# Tuning a minibinder against the flagellar protein FliT

The target was the flagellar protein FliT from Mangrovibacter.

Target sequence: MTNPQAIYHLATALRQAASAHNWAQVIQVDQQIATLLSDLQGATLSPAQSKAIDVLQTTHRRVNTWCHQQSEVLRGKMEQTRNNRERAAAYATFMDEKDLG

Starting binder sequence: MYEELMELAREILEELEESSDGDDSDERLERAILEFIIILQAYLRMEGKENIWRRRNGLPPLPSQ

Backbone model:
């Protein structure tokens, strides 16, 4: 029997993991949310349960948006680093063709 | 789109391993790539479950957005 407090705890755990950049924990909490949804399949929700589920769903969507935004930040950093390495590789080829690699 | 980003991450990691010179920027790049991979995994799992969550759980439907 899922009480509303357990639902709120999942929302809090998800938000805290994302805020801490603990992405492995985000994955684990998301799986726990899937289990919760399975447990509620076919059940009639009390008003308190429905409210907690609204909060959980809102939190889930916001964390998902945050993950996407953070991946965009990292994508930019990786592209910039690759461009810098291309310039460095071009310089190294010009200066010295001997590569002990 | 996510497959493209994963391929980009793998390409950069391979380039780094191929021409590593022990630079601090190489270490920062490696950590950024590893974090990128796990963030994408989190995003993909959550994105897939959001649709399943709404369609399959038998809960009162939320207004469409």
């Amino acid at each position: 029997m899922t009480n509303p407090q357990a639902i709120y705890h999942l929302a809090t755990a998800l938000r805290q993991a994302a805020s801490a950049h603990n992405w492995a924990q985000v994955i684990q909490v998301d799986q726990q949310i899937a289990t919760l949804l399975s447990d509620l399949q076919g059940a009639t929700l009390s008003p308190a349960q429905s409210k907690a589920i609204d909060v959980l769903q809102t939190t889930h969507r916001r964390v998902n948006t945050w993950c996407h935004q953070q991946s965009e930040v990292l994508r930019g950093k990786m592209e910039q680093t690759r461009n810098n390495r291309e310039r460095a590789a071009a310089y190294a080829t010009f200066m010295d063709e001997k590569d002990l690699g | 789109m996510y497959e493209e980003l994963m391929e980009l991450a793998r390409e950069i990691l391979e380039e780094l391993e191929e021409s590593s010179d022990g630079d601090d920027s190489d270490e920062r790049l490696e950590r950024a790539i590893l974090e990128f991979i796990i963030i994408l995994q989190a995003y993909l799992r959550m994105e897939g479950k959001e649709n399943i969550w709404r369609r399959r759980n038998g809960l009162p439907p939320l207004p469409s957005q």

All structures and changes in binding described here were predicted by a computational model, not measured.

1. The first design changed binder Ala42 to Met and Glu50 to Gln, both in the second helix, and it underperformed the starting sequence by a wide margin in silico. Ala42 had rested against target Ile27, while Glu50 had no consistent partner. The mutant could not be placed reliably on FliT. Methionine may have been too long for the space, though the two mutations were not separated. The starting sequence remained the template.

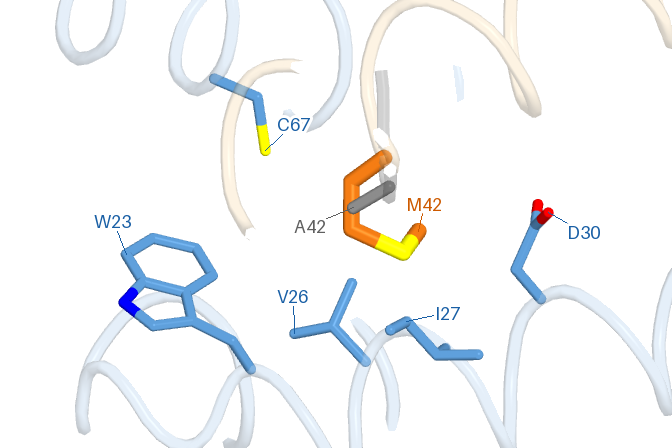
Ala42 to Met, with the old side chain in gray, the new one in orange, and target Trp23, Val26, Ile27, Asp30 and Cys67 in blue. Dashes in these pictures mark polar contacts in a single prediction; the description keeps to bonds found in a majority of the models.

2. Ala32 to Leu, in the second helix, outperformed the template in silico. Alanine had only grazed target Leu74, whereas leucine reached target Lys77, probably lying along the hydrocarbon part of that side chain. Although binder Ile38 lost touch with target Ala24, this design became the template.

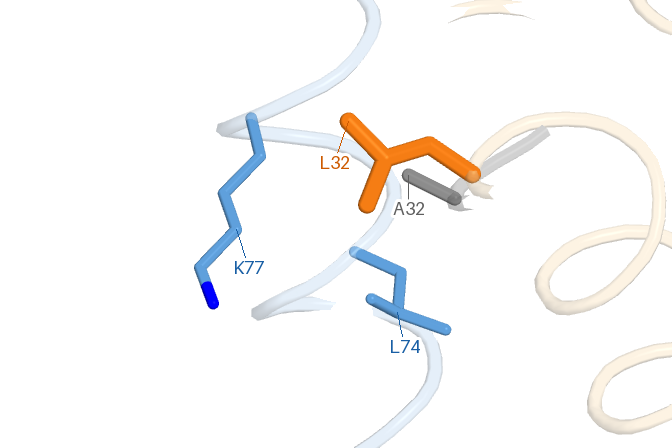
Ala32 to Leu beside target Leu74 and Lys77.

3. Trp53 to Glu and Arg56 to Ala together underperformed heavily and were discarded. Near the end of the second helix, Trp53 had nestled among target Ile33, Leu37, Leu56, Gln57 and His60, hydrogen bonding to the histidine. Arg56 had touched target Ile53, bonded to the Ser50 backbone and formed a salt bridge with Asp54. No dependable binding arrangement was predicted afterward, suggesting that this stretch served as an anchor.

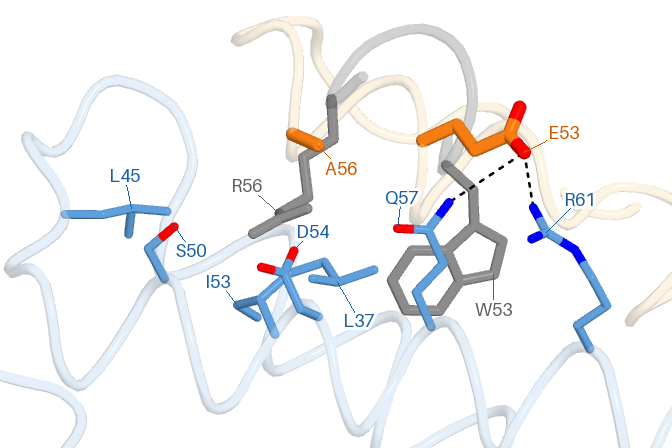
Trp53 to Glu and Arg56 to Ala, with target residues including Leu37, Ser50, Ile53, Asp54 and Gln57.

4. Changing Leu16 to Ile in the first helix made no appreciable difference in silico, and the template stood. Both side chains merely brushed target Arg85, so a shift in branching presumably had little to disturb.

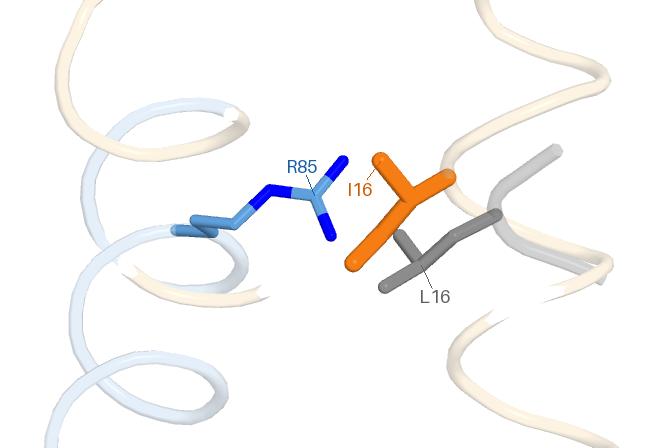
Leu16 to Ile near target Arg85.

5. A design combining Glu11 to Ala with Ile39 to Val outperformed the template and replaced it. Position 11, in the first helix, had no lasting target contact either way. In the second helix, valine kept isoleucine's contacts with target Trp23, Cys67, Gln70 and Ser71 but let go of Leu74, while binder Tyr43 gained target Cys67. The smaller side chain may have fitted more comfortably, or alanine may have steadied the first helix.

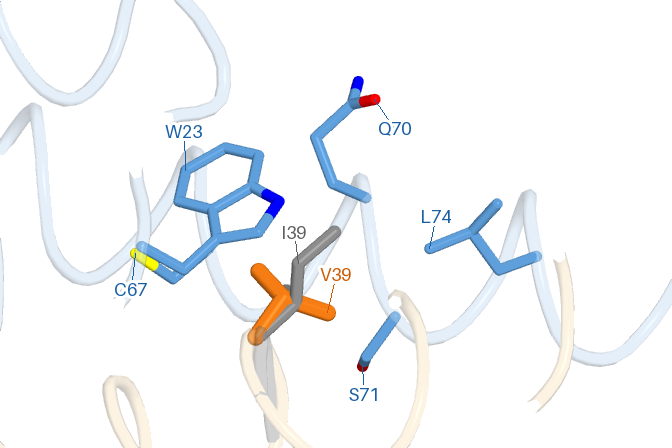
Ile39 to Val among target Trp23, Cys67, Gln70, Ser71 and Leu74.

6. Asp26 to Thr and Tyr43 to Ile, both in the second helix, outperformed the template in silico and were carried forward. Position 26 traded a salt bridge with target Arg85 for a hydrogen bond. Isoleucine stayed against target Cys67 and His68 but gave up Asn64, and binder Glu47 now leaned on that asparagine and hydrogen bonded to target His68. Removing the ring may have made room for the glutamate, but neither mutation was tested alone.

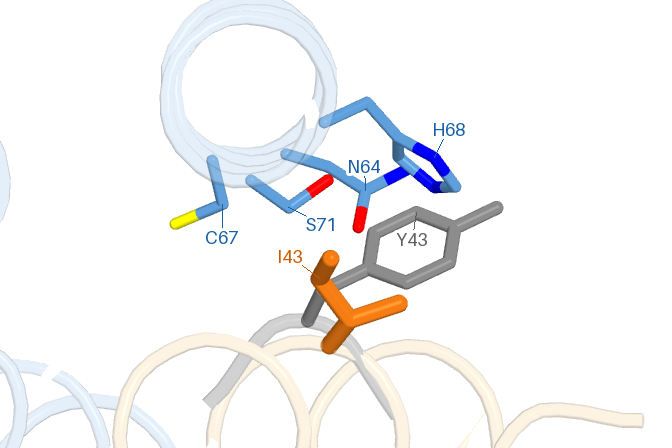
Tyr43 to Ile with target Asn64, Cys67, His68 and Ser71.

7. With Ile12 to Arg in the first helix and Asn57 to Phe in the second, the design underperformed and was dropped. Ile12 had lightly touched target Arg82, and arginine found no stable partner, perhaps because like charges repel. Position 57 moved from skimming target Gln57 to lying against target Ile53. Binder Tyr2 and Arg55 also lost their packing against target His68 and Gln41, respectively. Either mutation could have been responsible.

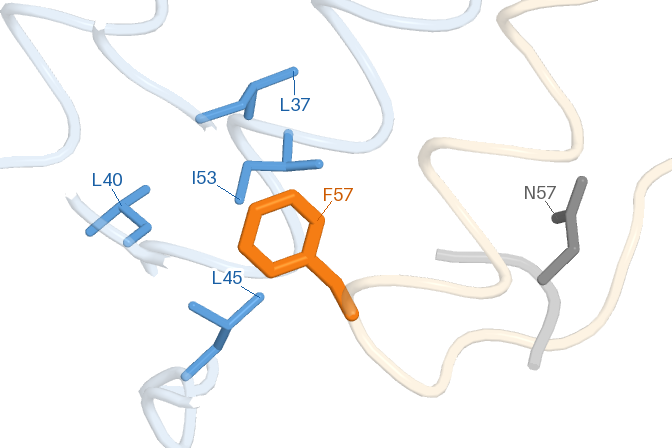
Asn57 to Phe near target Leu37, Leu40, Leu45 and Ile53, with the old binder overlaid on the new pose.

8. Ser25 to Gly paired with Val39 to Ala underperformed the template by a long way, and neither was kept. Serine had rested on target Arg85, which glycine hardly reached. Alanine held on to target Trp23 but lost Cys67 and Ser71. An underfilled space at position 39 is a plausible cause, although glycine could also have loosened the start of the second helix.

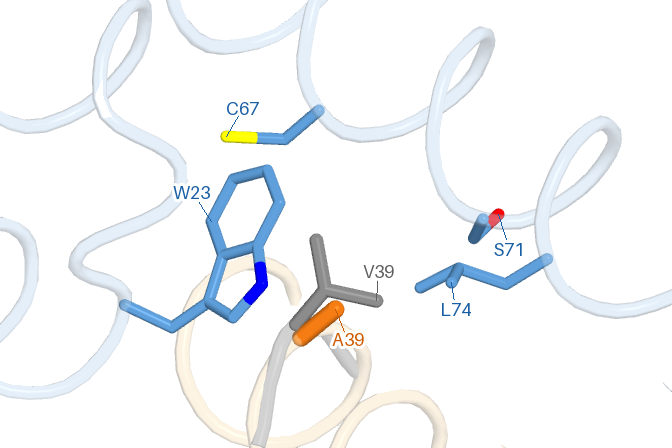
Val39 to Ala with target Trp23, Cys67, Ser71 and Leu74.

9. Ser25 to Asn performed on a par with the template and was not adopted. Asparagine lay against target Arg85 as serine had, suggesting that either small polar side chain suited this edge of the interface.

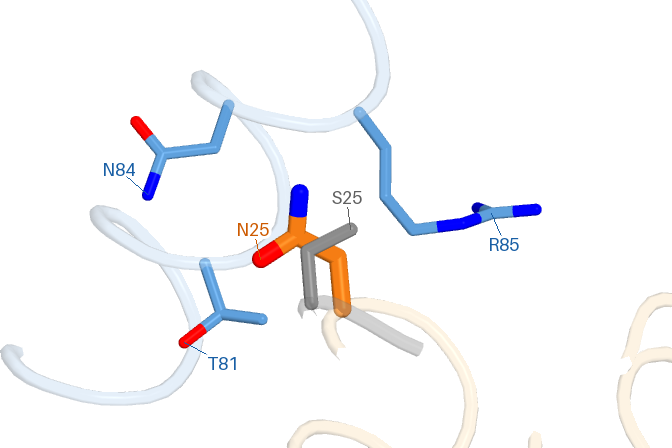
Ser25 to Asn beside target Thr81, Asn84 and Arg85.

10. Mutating Phe36 to Gln, midway along the second helix, left predicted binding about the same. Glutamine preserved the ring's contacts with target Ser71, Leu74 and Met78 and added hydrogen bonds to the serine's side chain and backbone. Those bonds may have offset the cost of burying a polar group. The template kept phenylalanine.

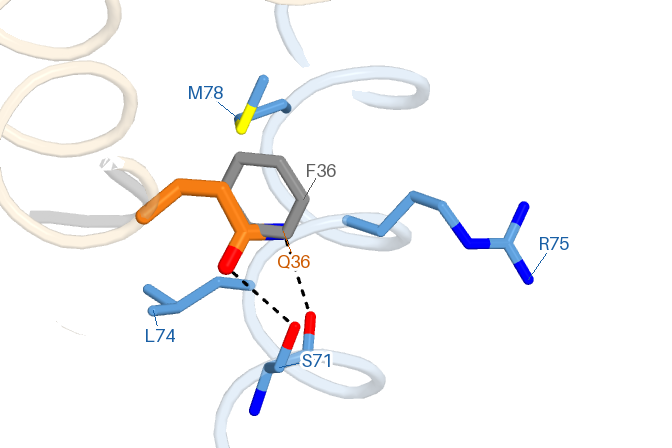
Phe36 to Gln among target Ser71, Leu74, Arg75 and Met78.

11. Ala42 to Leu underperformed in silico, so alanine stayed. Leucine reached beyond target Ile27 to Trp23, Val26 and Cys67, but binder Met46 lost target Asp30, and binder Glu47 lost its hydrogen bond and packing with target Asn64. The extra bulk seems to have displaced the next stretch of helix, which would also fit the earlier methionine design.

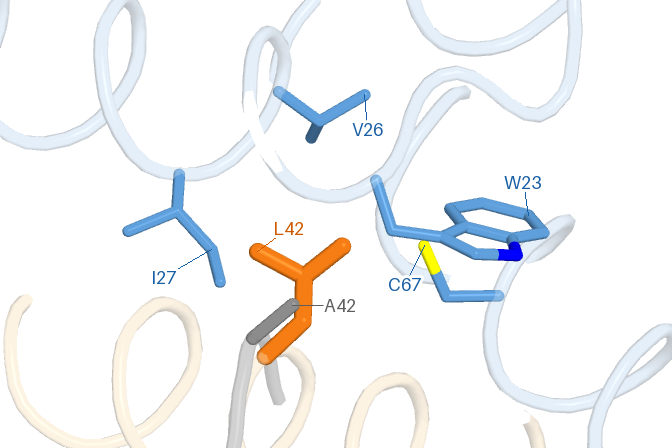
Ala42 to Leu with target Trp23, Val26, Ile27 and Cys67.

12. The combination of Leu29 to Tyr and Val39 to Tyr, both in the second helix, greatly underperformed the template and was set aside. Leu29 had sat against target Met78, Thr81 and Arg82, and Val39 against target Trp23, Cys67 and Ser71. With the tyrosines, the model found no convincing placement for the binder. Crowding at position 39 is a reasonable guess, though the pairing left it unproven.

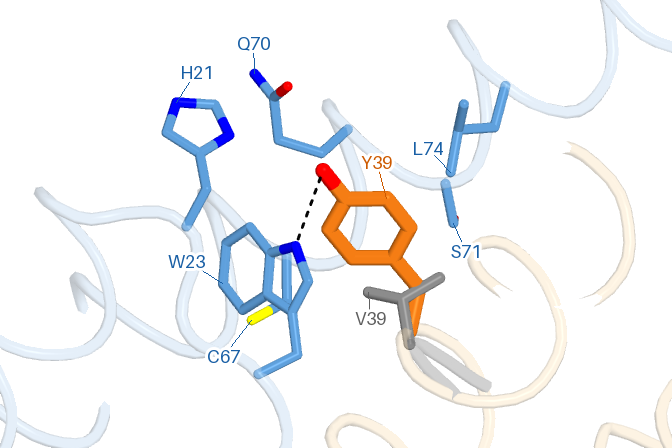
Val39 to Tyr among target His21, Trp23, Cys67, Gln70, Ser71 and Leu74.

13. Leu29 to Phe roughly matched the template, which stayed unchanged. The ring retained leucine's contacts with target Met78, Thr81 and Arg82 and extended to Arg85. This tolerance for an aromatic group pointed toward position 39 as the trouble in the previous design, without ruling out the hydroxyl of Tyr29.

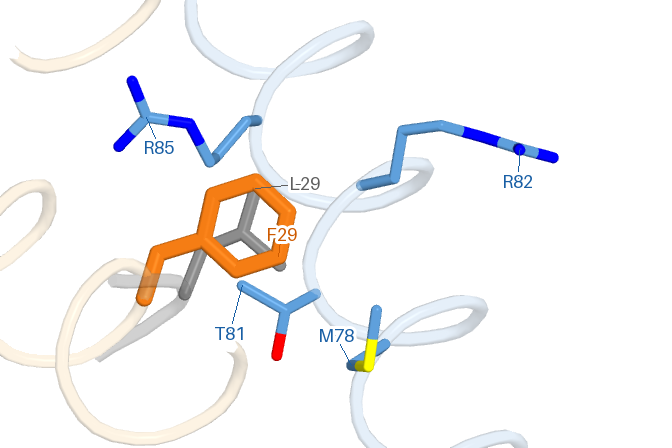
Leu29 to Phe beside target Met78, Thr81, Arg82 and Arg85.

14. On its own, Trp53 to Ser underperformed in silico and was rejected. Tryptophan had spanned target Ile33, Leu37, Leu56, Gln57 and His60, whereas serine made no persistent contact. Nearby binder residues Lys49, Ile52 and Arg55 lost interactions too. A small polar side chain apparently could not cover this largely hydrophobic patch.

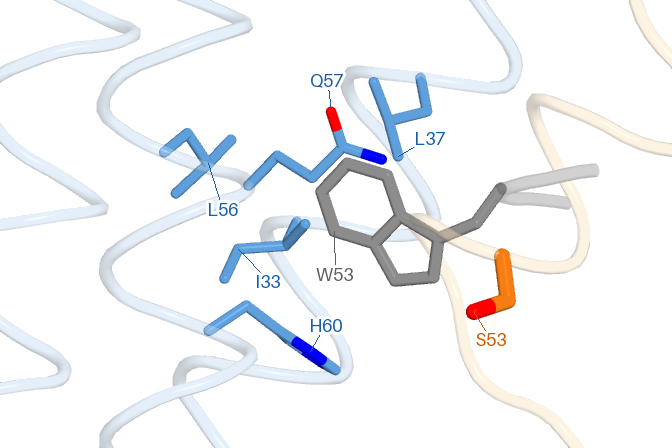
Trp53 to Ser with target Ile33, Leu37, Leu56, Gln57 and His60.

15. Asn57 to Asp came out about level with the template and was not retained. Asparagine had scarcely met target Gln57, while aspartate hydrogen bonded to it and formed a salt bridge with target Arg61. Losses elsewhere, including binder Ile52 against target Ala34, may have cancelled the benefit, and exposed charge pairs often add little because water competes for them.

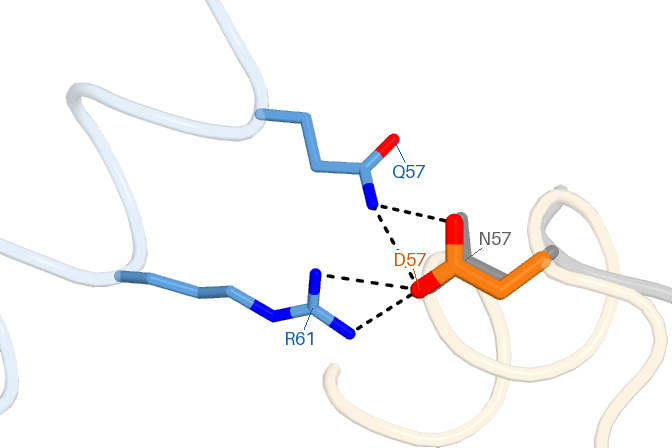
Asn57 to Asp near target Gln57 and Arg61, with the old binder overlaid on the new pose.

16. Ile33 to Tyr, in the binder's second helix, outperformed the template in silico and was carried forward. The local contact did not explain this, since isoleucine had packed against target Met78 and tyrosine only grazed it. In the first helix, however, binder Leu8 gained target Arg75, binder Ile12 gained target Met78, and binder Glu15 formed a salt bridge with target Arg82. Tyrosine may have helped by repositioning that helix, even as binder Glu47 lost target Asn64.

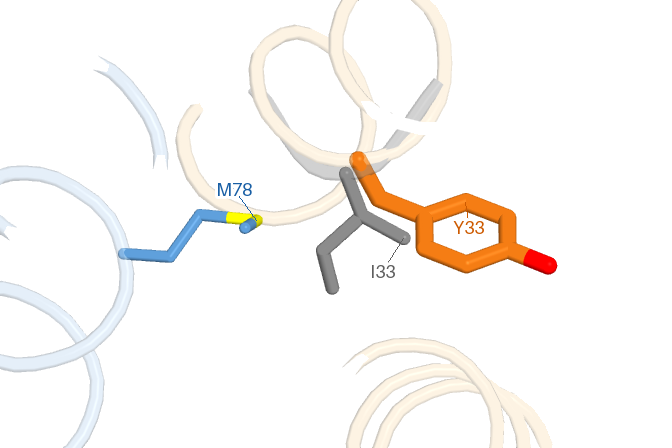
Ile33 to Tyr next to target Met78.

17. The design changing binder Gln41 to Glu, in the second helix, underperformed and was dropped. Glutamate settled against target Ile27, which glutamine had only brushed, but binder Leu8 lost target Arg75 and binder Ile12 lost target Met78 and Arg82. A charge beside a hydrophobic residue, or the looser first helix, could account for the result.

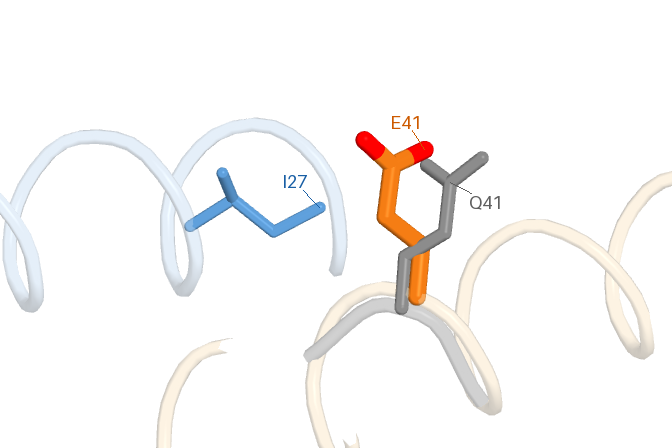
Gln41 to Glu next to target Ile27.

18. Leu8 to Tyr underperformed the template in silico, and leucine remained. It had lain against target Arg75, where tyrosine found no steady hold. Binder Ile12 also parted from target Met78 and Arg82, and binder Glu15 lost its salt bridge to that arginine. The larger ring probably disturbed the seating of the first helix.

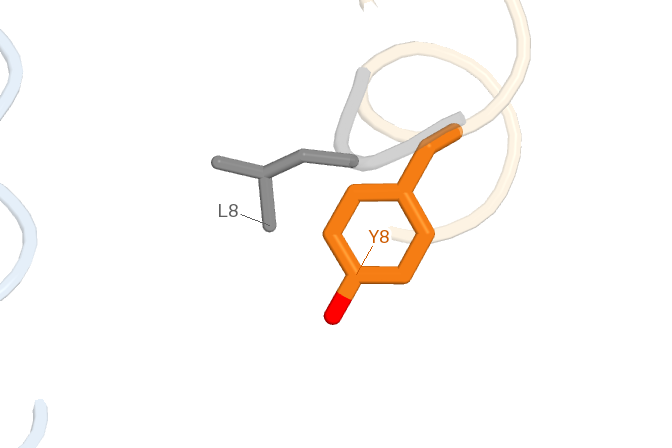
Leu8 to Tyr, with the old binder overlaid on the new pose and no target residue close enough to draw.

19. Asp23 to Ser, in the connecting loop, and Arg45 to Thr, in the second helix, together left predicted binding essentially unchanged and were not kept. Position 23 lost a faint contact with target Arg85, and position 45 switched from target Ile27 to Asp30. Either both mutations were tolerated or their effects balanced out.

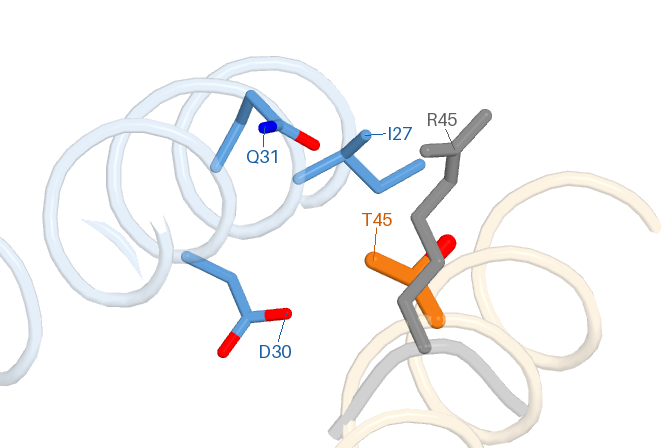
Arg45 to Thr with target Ile27, Asp30 and Gln31.

The best design overall was design 16, which far outperformed the starting sequence in silico and had a confidently predicted interface. It carried Glu11 to Ala, Asp26 to Thr, Ala32 to Leu, Ile33 to Tyr, Ile39 to Val and Tyr43 to Ile.

Final binder sequence: MYEELMELARAILEELEESSDGDDSTERLERLYLEFIIVLQAILRMEGKENIWRRRNGLPPLPSQ

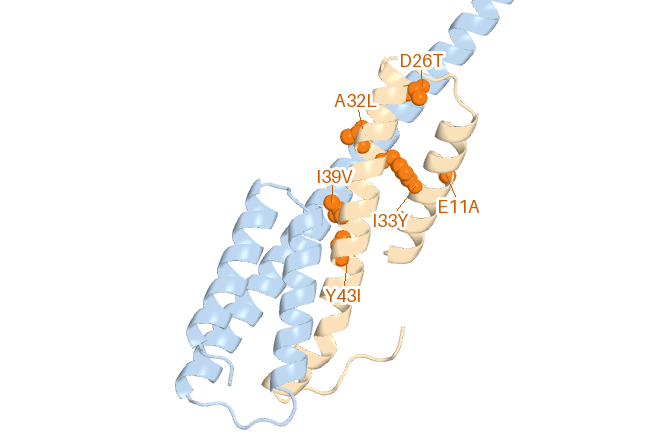
The whole final complex, with the target in pale blue, the binder in pale orange and side chains that differ from the start as orange spheres.

The predictions favored a binder that laid a mostly hydrophobic face of its second helix along FliT. At one end, a large aromatic residue, Trp53, covered the patch around target Leu37, Leu56 and His60, while binder Arg56 paired with target Asp54. The middle appeared to need careful sizing: alanine at 42 against target Ile27, and branched side chains at 39 and 43 around target Cys67, although the evidence for those two came from paired mutations. Binder Met46 and Lys49, never varied, met target Asp30 and His60. Toward the other end, binder Leu29, Leu32 and Phe36 surrounded target Met78, with phenylalanine tolerated at 29 and glutamine at 36.

The model also favored tyrosine at 33 and a first helix that brought aliphatic Leu8 and Ile12 and acidic Glu15 to the target's arginine-rich stretch of Arg75, Arg82 and Arg85. It argued against bulk at binder position 42, tyrosine at 8, glutamate at 41, a small polar residue at 53 and, less certainly, a very small or very large side chain at 39. Extra contacts at a mutated position did not by themselves improve predicted binding, particularly when neighboring residues lost theirs.